The target was an anti-sigma factor antagonist, or possibly one domain of it, a type of protein that helps regulate bacterial transcription. Its binding site comprised the edge of the N-terminal β-strand and a neighboring helical surface bearing both acidic and hydrophobic side chains.

Target sequence: MKTEFEITDNILIAKLSGEIDHHEAADIRSDIDGTYAAFKKKHIIMDFSGVSFVDSSGIGVIMGRYKKTAENGGITAICGCSEYLRSILYMAGIFTIVKEAKNKEDAVKLVKRLEAAESGEIFQEEKEAE

Starting sequence of the 63-residue minibinder: PPRREIFIYVVTDDPEELRVAAELLAANPGVRVRVRAPENSEEFREKIEELRREYGVDLEVFQ

This is the structural model for those sequences.
Amino acid sequence: MKTEFEITDNILIAKLSGEIDHHEAADIRSDIDGTYAAFKKKHIIMDFSGVSFVDSSGIGVIMGRYKKTAENGGITAICGCSEYLRSILYMAGIFTIVKEAKNKEDAVKLVKRLEAAESGEIFQEEKEAE
Amino acid sequence: PPRREIFIYVVTDDPEELRVAAELLAANPGVRVRVRAPENSEEFREKIEELRREYGVDLEVFQ
């Protein structure tokens, strides 16, 4: 199993490779969470261009990263999915909570655009709720 | 035998993020860390040399 991280702006990009199943899920979760915390990032992009298979444990890795970023006011996005993998994630409801982009470059642009909009809109809603 | 390989590519000129990269490399010899600035400034190069001396690591720069 090879995991590559890219640290840029407020974004942690995790490129995963191979199969994400119950054998790898705990290590992948730990590696992403540790890197995310160490660099104090806000957003996570999971690049699935090297991923061939995801089971229920792999779905859990995705959902857990969504919860982690949401607790920190950040966004989780997925990119690079094959047609097969996208259909699995779509049927699992993943794209109702995480953003989807075609590739890493588009995912970064999407997150940066949403961050700019959310930093203004989200913080204004908090002030009004007082 | 299955092995876990972790590669960290840091694109930043933020001195705090460069320090985190150096700390991770020093504490985790199995992790591979490479750094690059958006611009290869003299300030970036000086910070890299400072961190190499401070943490005793070979903090690698990439293009």
């Amino acid at each position: 199993m090879k995991t590559e991280f890219e640290i840029t702006d407020n974004i942690l990009i995790a490129k995963l490779s191979g199969e994400i199943d119950h054998h790898e899920a705990a290590d992948i979760r730990s590696d992403i969470d540790g890197t995310y915390a160490a660099f104090k990032k806000k957003h996570i992009i999971m690049d699935f261009s090297g991923v061939s298979f995801v089971d229920s444990s792999g779905i859990g890795v995705i959902m857990g990263r969504y919860k982690k970023t949401a607790e920190n006011g950040g966004i989780t996005a997925i990119c690079g999915c094959s047609e097969y993998l996208r259909s699995i994630l779509y049927m699992a409801g993943i794209f109702t909570i995480v953003k989807e982009a075609k590739n890493k470059e588009d995912a970064v642009k999407l997150v940066k655009r949403l961050e700019a909009a959310e930093s203004g809109e989200i913080f204004q809603e908090e002030k009004e709720a007082e | 035998p299955p092995r876990r390989e972790i590669f960290i590519y840091v694109v930043t000129d933020d001195p705090e993020e460069l320090r985190v990269a150096a700390e991770l490399l020093a504490a985790n010899p199995g992790v591979r860390v490479r750094v690059r600035a958006p611009e290869n400034s003299e300030e970036f190069r000086e910070k890299i040399e400072e961190l190499r001396r401070e943490y005793g690591v070979d903090l690698e720069v990439f293009q």

All structures were modeled, and every binding outcome was a prediction drawn from those models rather than a measurement.

In the starting complex, the binder's first strand paired with target residues Met1 to Ile7 through backbone hydrogen bonds. Binder Arg4 formed salt bridges with target Asp27 and Asp31, while the binder's first helix lay against target Ala38 and Phe39. Each variant was made from, and compared with, the best design so far, called the template. All mutations were in the binder.

For Glu5Met/Glu17Val, the model predicted impaired binding to the target. Binder Glu5 had made backbone hydrogen bonds with target Met1 and Thr3, and Glu17, in the first helix, had formed a salt bridge with target Lys41. The variant could not be placed reliably on the target. Valine cannot form that salt bridge and suits a helix less well than glutamate, but the effects of the two mutations could not be separated.

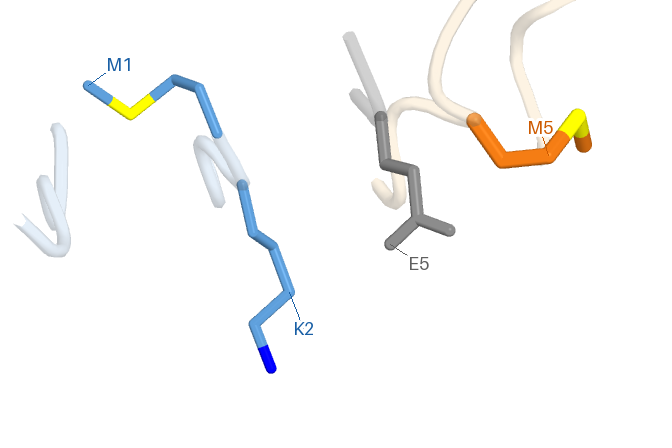
Glu5Met near target Met1 and Lys2, with the variant laid onto the template's pose, the old side chain in gray, the new one in orange and target residues in blue. Only one of the repeated predictions is pictured each time, with dashes for its possible hydrogen bonds; the text counts only contacts that most of the models share.

In the Ala21Glu variant, predicted recognition of the target was far poorer than in the template. Ala21, in the binder's first helix, had only grazed target Phe39, and with glutamate there no dependable binding pose emerged. A larger, charged side chain was probably hard to accommodate beside the aromatic ring, where it would have to shed water without a compensating partner.

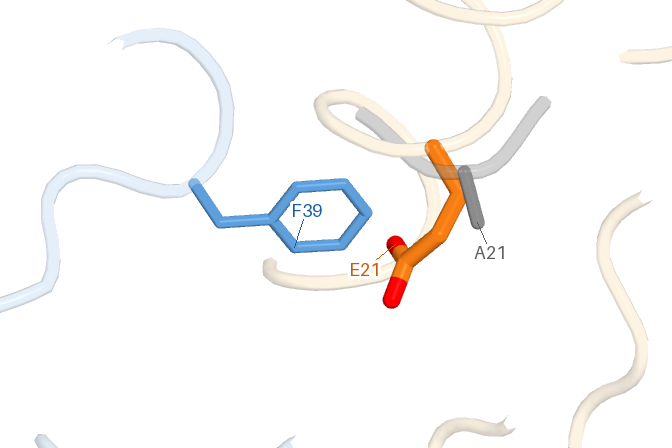
Ala21Glu beside target Phe39.

The binder with Phe7Ser was expected to bind more avidly than the template. Phe7, in the pairing strand, had rested against target Lys2 and Glu4. Serine gave up the Lys2 contact but still touched Glu4 and kept the backbone hydrogen bonds to target Thr3 and Phe5. A small polar residue may have suited these charged neighbors better than a bulky ring. This variant became the template.

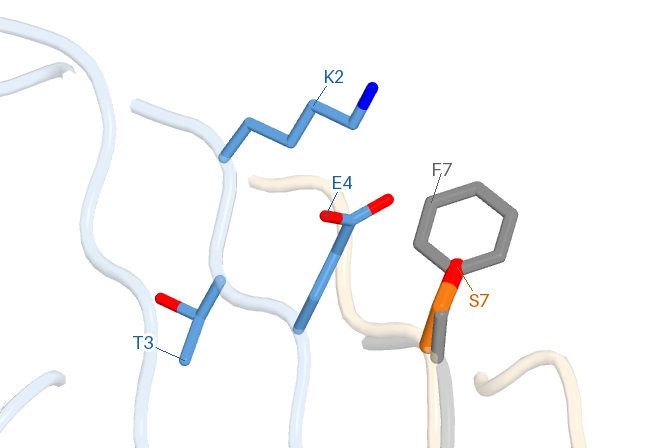
Phe7Ser with target Lys2, Thr3 and Glu4.

Modeling of Ile8Arg/Tyr9Phe indicated severely impaired binding. Binder Ile8 had nestled against target Phe5 and Phe39, while Tyr9 had touched target Glu4 and hydrogen-bonded through its backbone to Phe5 and Ile7. No reliable complex was obtained. Placing a charged arginine between two aromatic rings seemed the likelier cause, since the other mutation removed only a hydroxyl group.

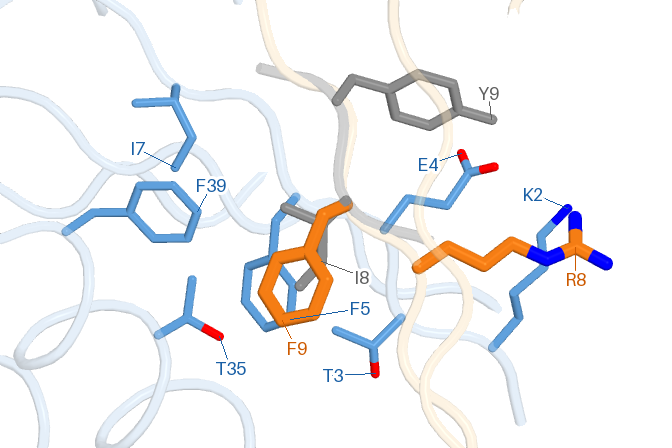
Ile8Arg/Tyr9Phe with nearby target residues, including Glu4, Phe5, Ile7 and Phe39.

In the Arg4Pro/Glu5Arg/Ile6Thr/Val10Phe variant, computed recognition fell far below that of the template. All four positions lay in the pairing strand, and the variant had no well-defined pose. Proline could not replace the salt bridges of Arg4, and position 5 reversed its charge beside target Lys2. Threonine offered less hydrophobic surface to target Phe5, while phenylalanine added bulk where Val10 had fitted against target Ile7 and Phe39. Any of these could have contributed.

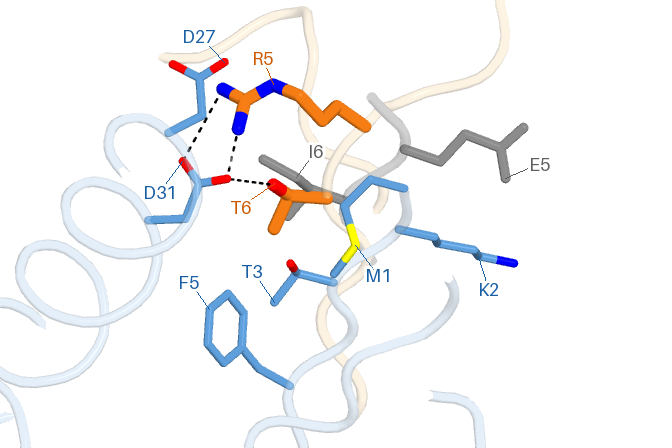
Glu5Arg and Ile6Thr with target Met1, Lys2, Thr3, Phe5, Asp27 and Asp31.

The binder carrying Arg3Ile/Arg4Tyr/Val10Phe/Val20Gln was predicted to bind much less avidly than the template. Arg3, just before the strand, had made a backbone hydrogen bond with target Met1, and Val20 had lain against target Ala38 and Phe39. The model found no convincing placement for this variant. It again removed the charge at position 4 and enlarged position 10, and it also brought a polar amide to a hydrophobic patch, so no single mutation could be blamed.

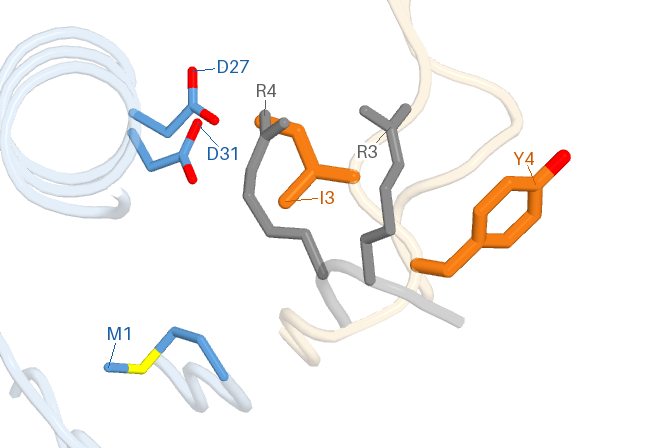
Arg3Ile and Arg4Tyr near target Met1, Asp27 and Asp31, with the variant laid onto the template's pose.

For Ile6Asn, the prediction was weaker binding. Binder Ile6 had packed against target Phe5 and Asp31, whereas asparagine barely reached Asp31 and no longer met Phe5. The neighboring binder residue, Glu5, also lost its contact with target Lys2 and its backbone hydrogen bonds to Met1 and Thr3. The branched hydrophobic side chain thus appeared to help hold this end of the strand in place.

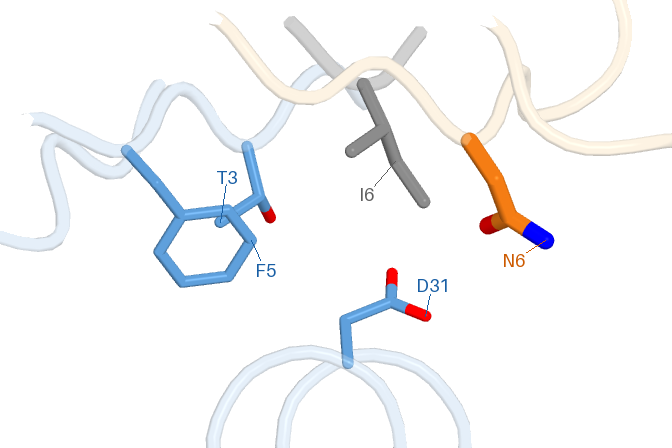
Ile6Asn with target Thr3, Phe5 and Asp31.

With Tyr9Phe alone, predicted recognition was about equal to that of the template. Phenylalanine kept both the contact with target Glu4 and the backbone hydrogen bonds to Phe5 and Ile7, so the hydroxyl group seemed dispensable. This pointed to Ile8Arg as the main cause of the earlier loss in Ile8Arg/Tyr9Phe. The template was unchanged.

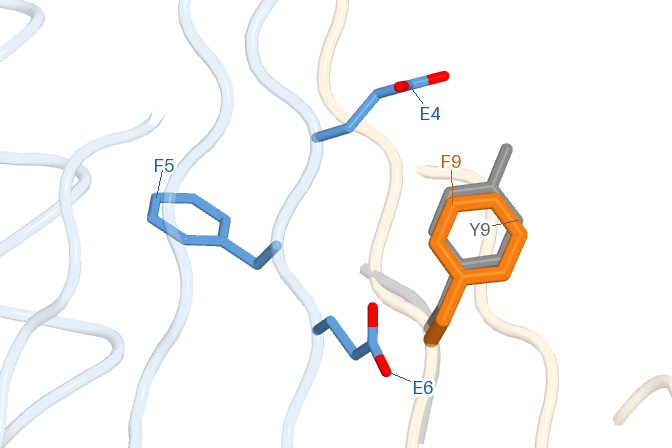
Tyr9Phe with target Glu4, Phe5 and Glu6.

The Arg4Leu binder was expected to bind far less avidly than the template. Arginine had lain against target Asp27 and paired its charge with both Asp27 and Asp31. Leucine could offer these carboxylates neither charge nor side-chain hydrogen bonds, and the variant lacked a trustworthy pose. This single mutation suggested that losing Arg4 could have been enough to explain both earlier variants in which it was replaced.

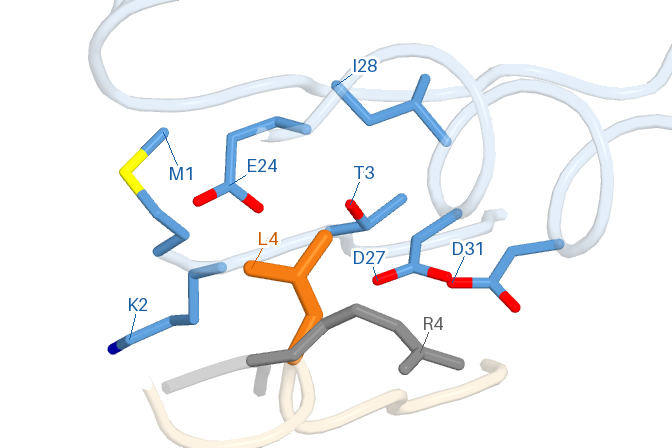
Arg4Leu with nearby target residues, including Asp27, Ile28 and Asp31.

Modeling of Pro1Ser/Val20Thr indicated improved binding. Neither proline nor serine at the binder's N-terminus made lasting contact with the target. Threonine, which resembles valine in size and branching, preserved the packing of position 20 against target Ala38 and Phe39. The contacts therefore did not explain the gain, and both mutations passed into the template.

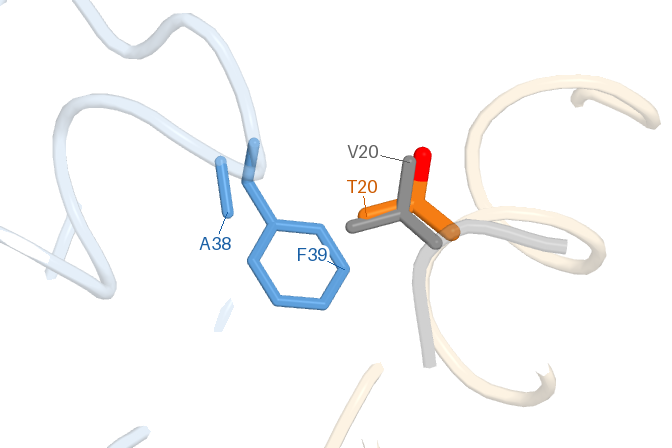
Val20Thr against target Ala38 and Phe39.

In the Arg4Ala variant, computed recognition was much poorer than in the template. Alanine touched target Met1, but the salt bridges to Asp27 and Asp31 were gone, as was the backbone hydrogen bond between binder Glu5 and target Met1. Since small and large uncharged replacements had both fared badly, the long, positively charged side chain was probably what this acidic patch required.

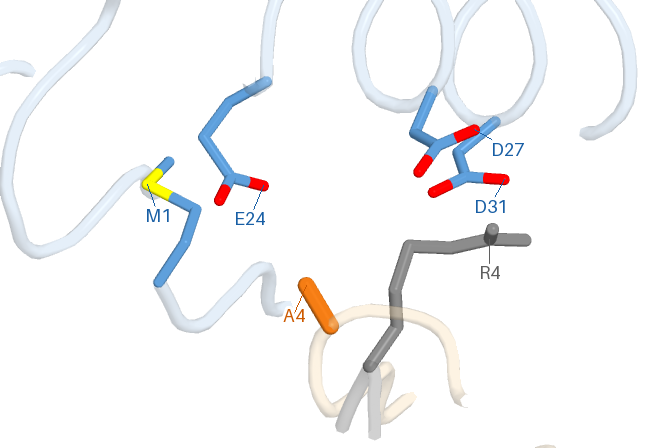
Arg4Ala with target Met1, Glu24, Asp27 and Asp31.

The binder with Leu24Ile was predicted to bind more avidly than the template. Leu24, in the first helix, by then only brushed target Phe39. Isoleucine packed against the ring, and binder Glu17 gained a contact with it as well. Moving the side-chain branch closer to the backbone apparently let the helix fit better around Phe39. The mutation was carried forward.

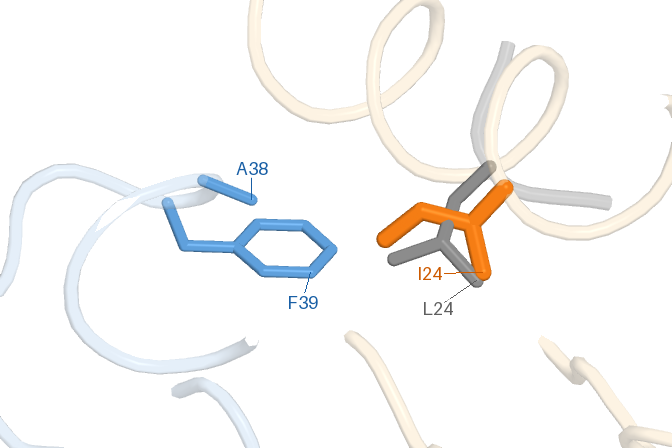
Leu24Ile with target Ala38 and Phe39.

For Tyr9Leu/Val11Ile, the model predicted stronger binding. Both strand positions kept their backbone hydrogen bonds, residue 9 with target Phe5 and Ile7 and residue 11 with Ile7. Leu9 and binder Ser7 no longer touched target Glu4, while the larger Ile11 reached target Glu6. Packing along Glu6 may have outweighed the contacts given up, although neither mutation was tested alone. The pair entered the template.

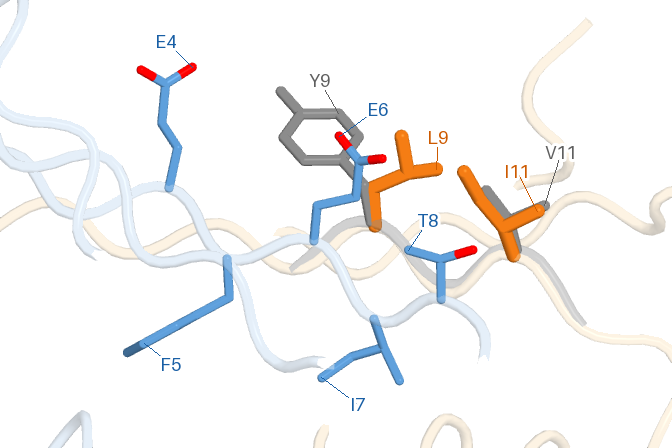
Tyr9Leu/Val11Ile along target Glu4, Phe5, Glu6, Ile7 and Thr8.

In the Asn40Asp variant, predicted recognition roughly matched that of the template. Position 40 lay in a binder loop, and neither residue made steady contact with the target. An added negative charge there seemed to matter little, and the template was retained.

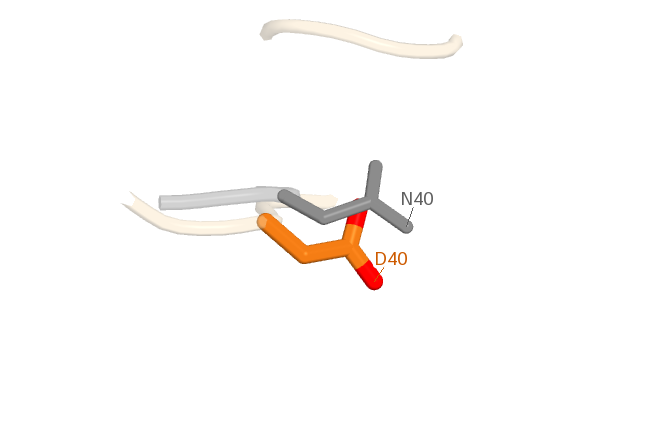
Asn40Asp, with no target residue close enough to be drawn.

The binder with Asp13Asn/Val31Ile/Arg36Lys/Asn40Asp was expected to bind more avidly than the template. Position 36 lay in the second strand and the others in loops, and none engaged the target consistently before or after mutation. The contacts offered no explanation, though an indirect effect through the binder's fold or charge was possible. Asn40Asp alone had been neutral, so the gain presumably needed at least one of the other mutations. All four were kept.

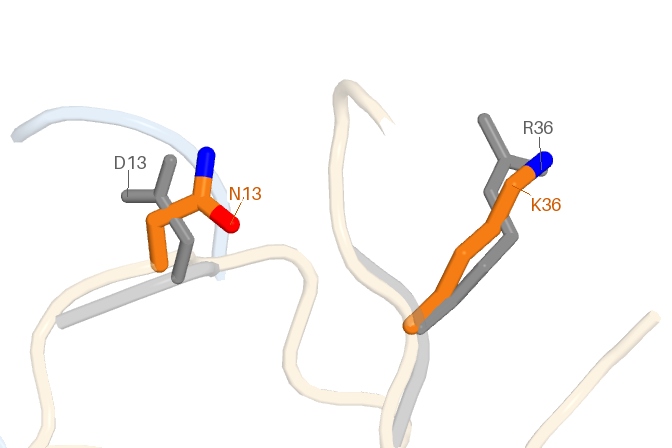
Asp13Asn and Arg36Lys, with no target residue close enough to be drawn.

Modeling of Thr20Val/Lys47Thr indicated essentially unaltered binding. Valine met target Ala38 and Phe39 just as threonine had, and position 47, in the binder's second helix, had no stable target contact with either residue. Position 20 thus seemed to accept either small branched side chain, which cast doubt on the threonine hydroxyl as the source of the earlier gain. Neither mutation was adopted.

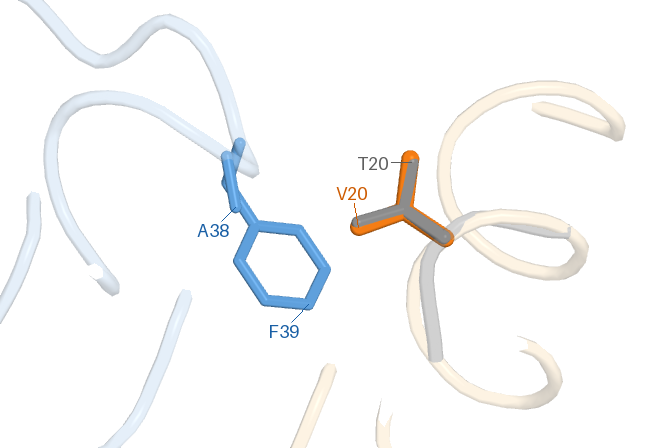
Thr20Val against target Ala38 and Phe39.

The best design combined Pro1Ser, Phe7Ser, Tyr9Leu, Val11Ile, Asp13Asn, Val20Thr, Leu24Ile, Val31Ile, Arg36Lys and Asn40Asp. Its interface was modeled with confidence, and its predicted binding was far better than that of the starting design.

Final sequence: SPRREISILVITNDPEELRTAAEILAANPGIRVRVKAPEDSEEFREKIEELRREYGVDLEVFQ

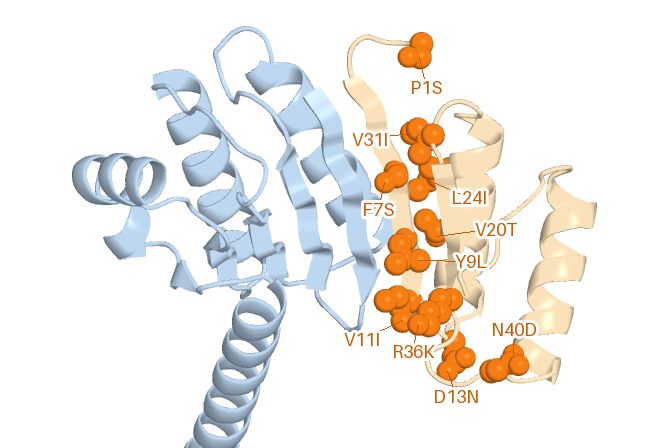
The final complex, with the target in pale blue, the binder in pale orange and the side chains that differ from the start as orange spheres.

Overall, the predictions favored a binder strand that paired with the target's N-terminal strand through the backbones of binder residues 5, 7, 9 and 11, with arginine at position 4 to meet target Asp27 and Asp31. On the side facing target Phe5, Ile7 and Phe39, the best design kept the branched hydrophobic residues Ile6, Ile8 and Val10. The opposite side, beside the target's charged residues, needed no aromatic ring and did well with serine at position 7 and with leucine at 9 combined with isoleucine at 11.

In the binder's helix, the models favored threonine or valine at position 20, alanine at 21 and isoleucine at 24, arranged around target Phe39, with Glu17 retained as a partner for target Lys41. The changes they most clearly disfavored were removing the charge at position 4, putting polar asparagine at position 6, and introducing a charge beside Phe39, as at position 21 and probably position 8.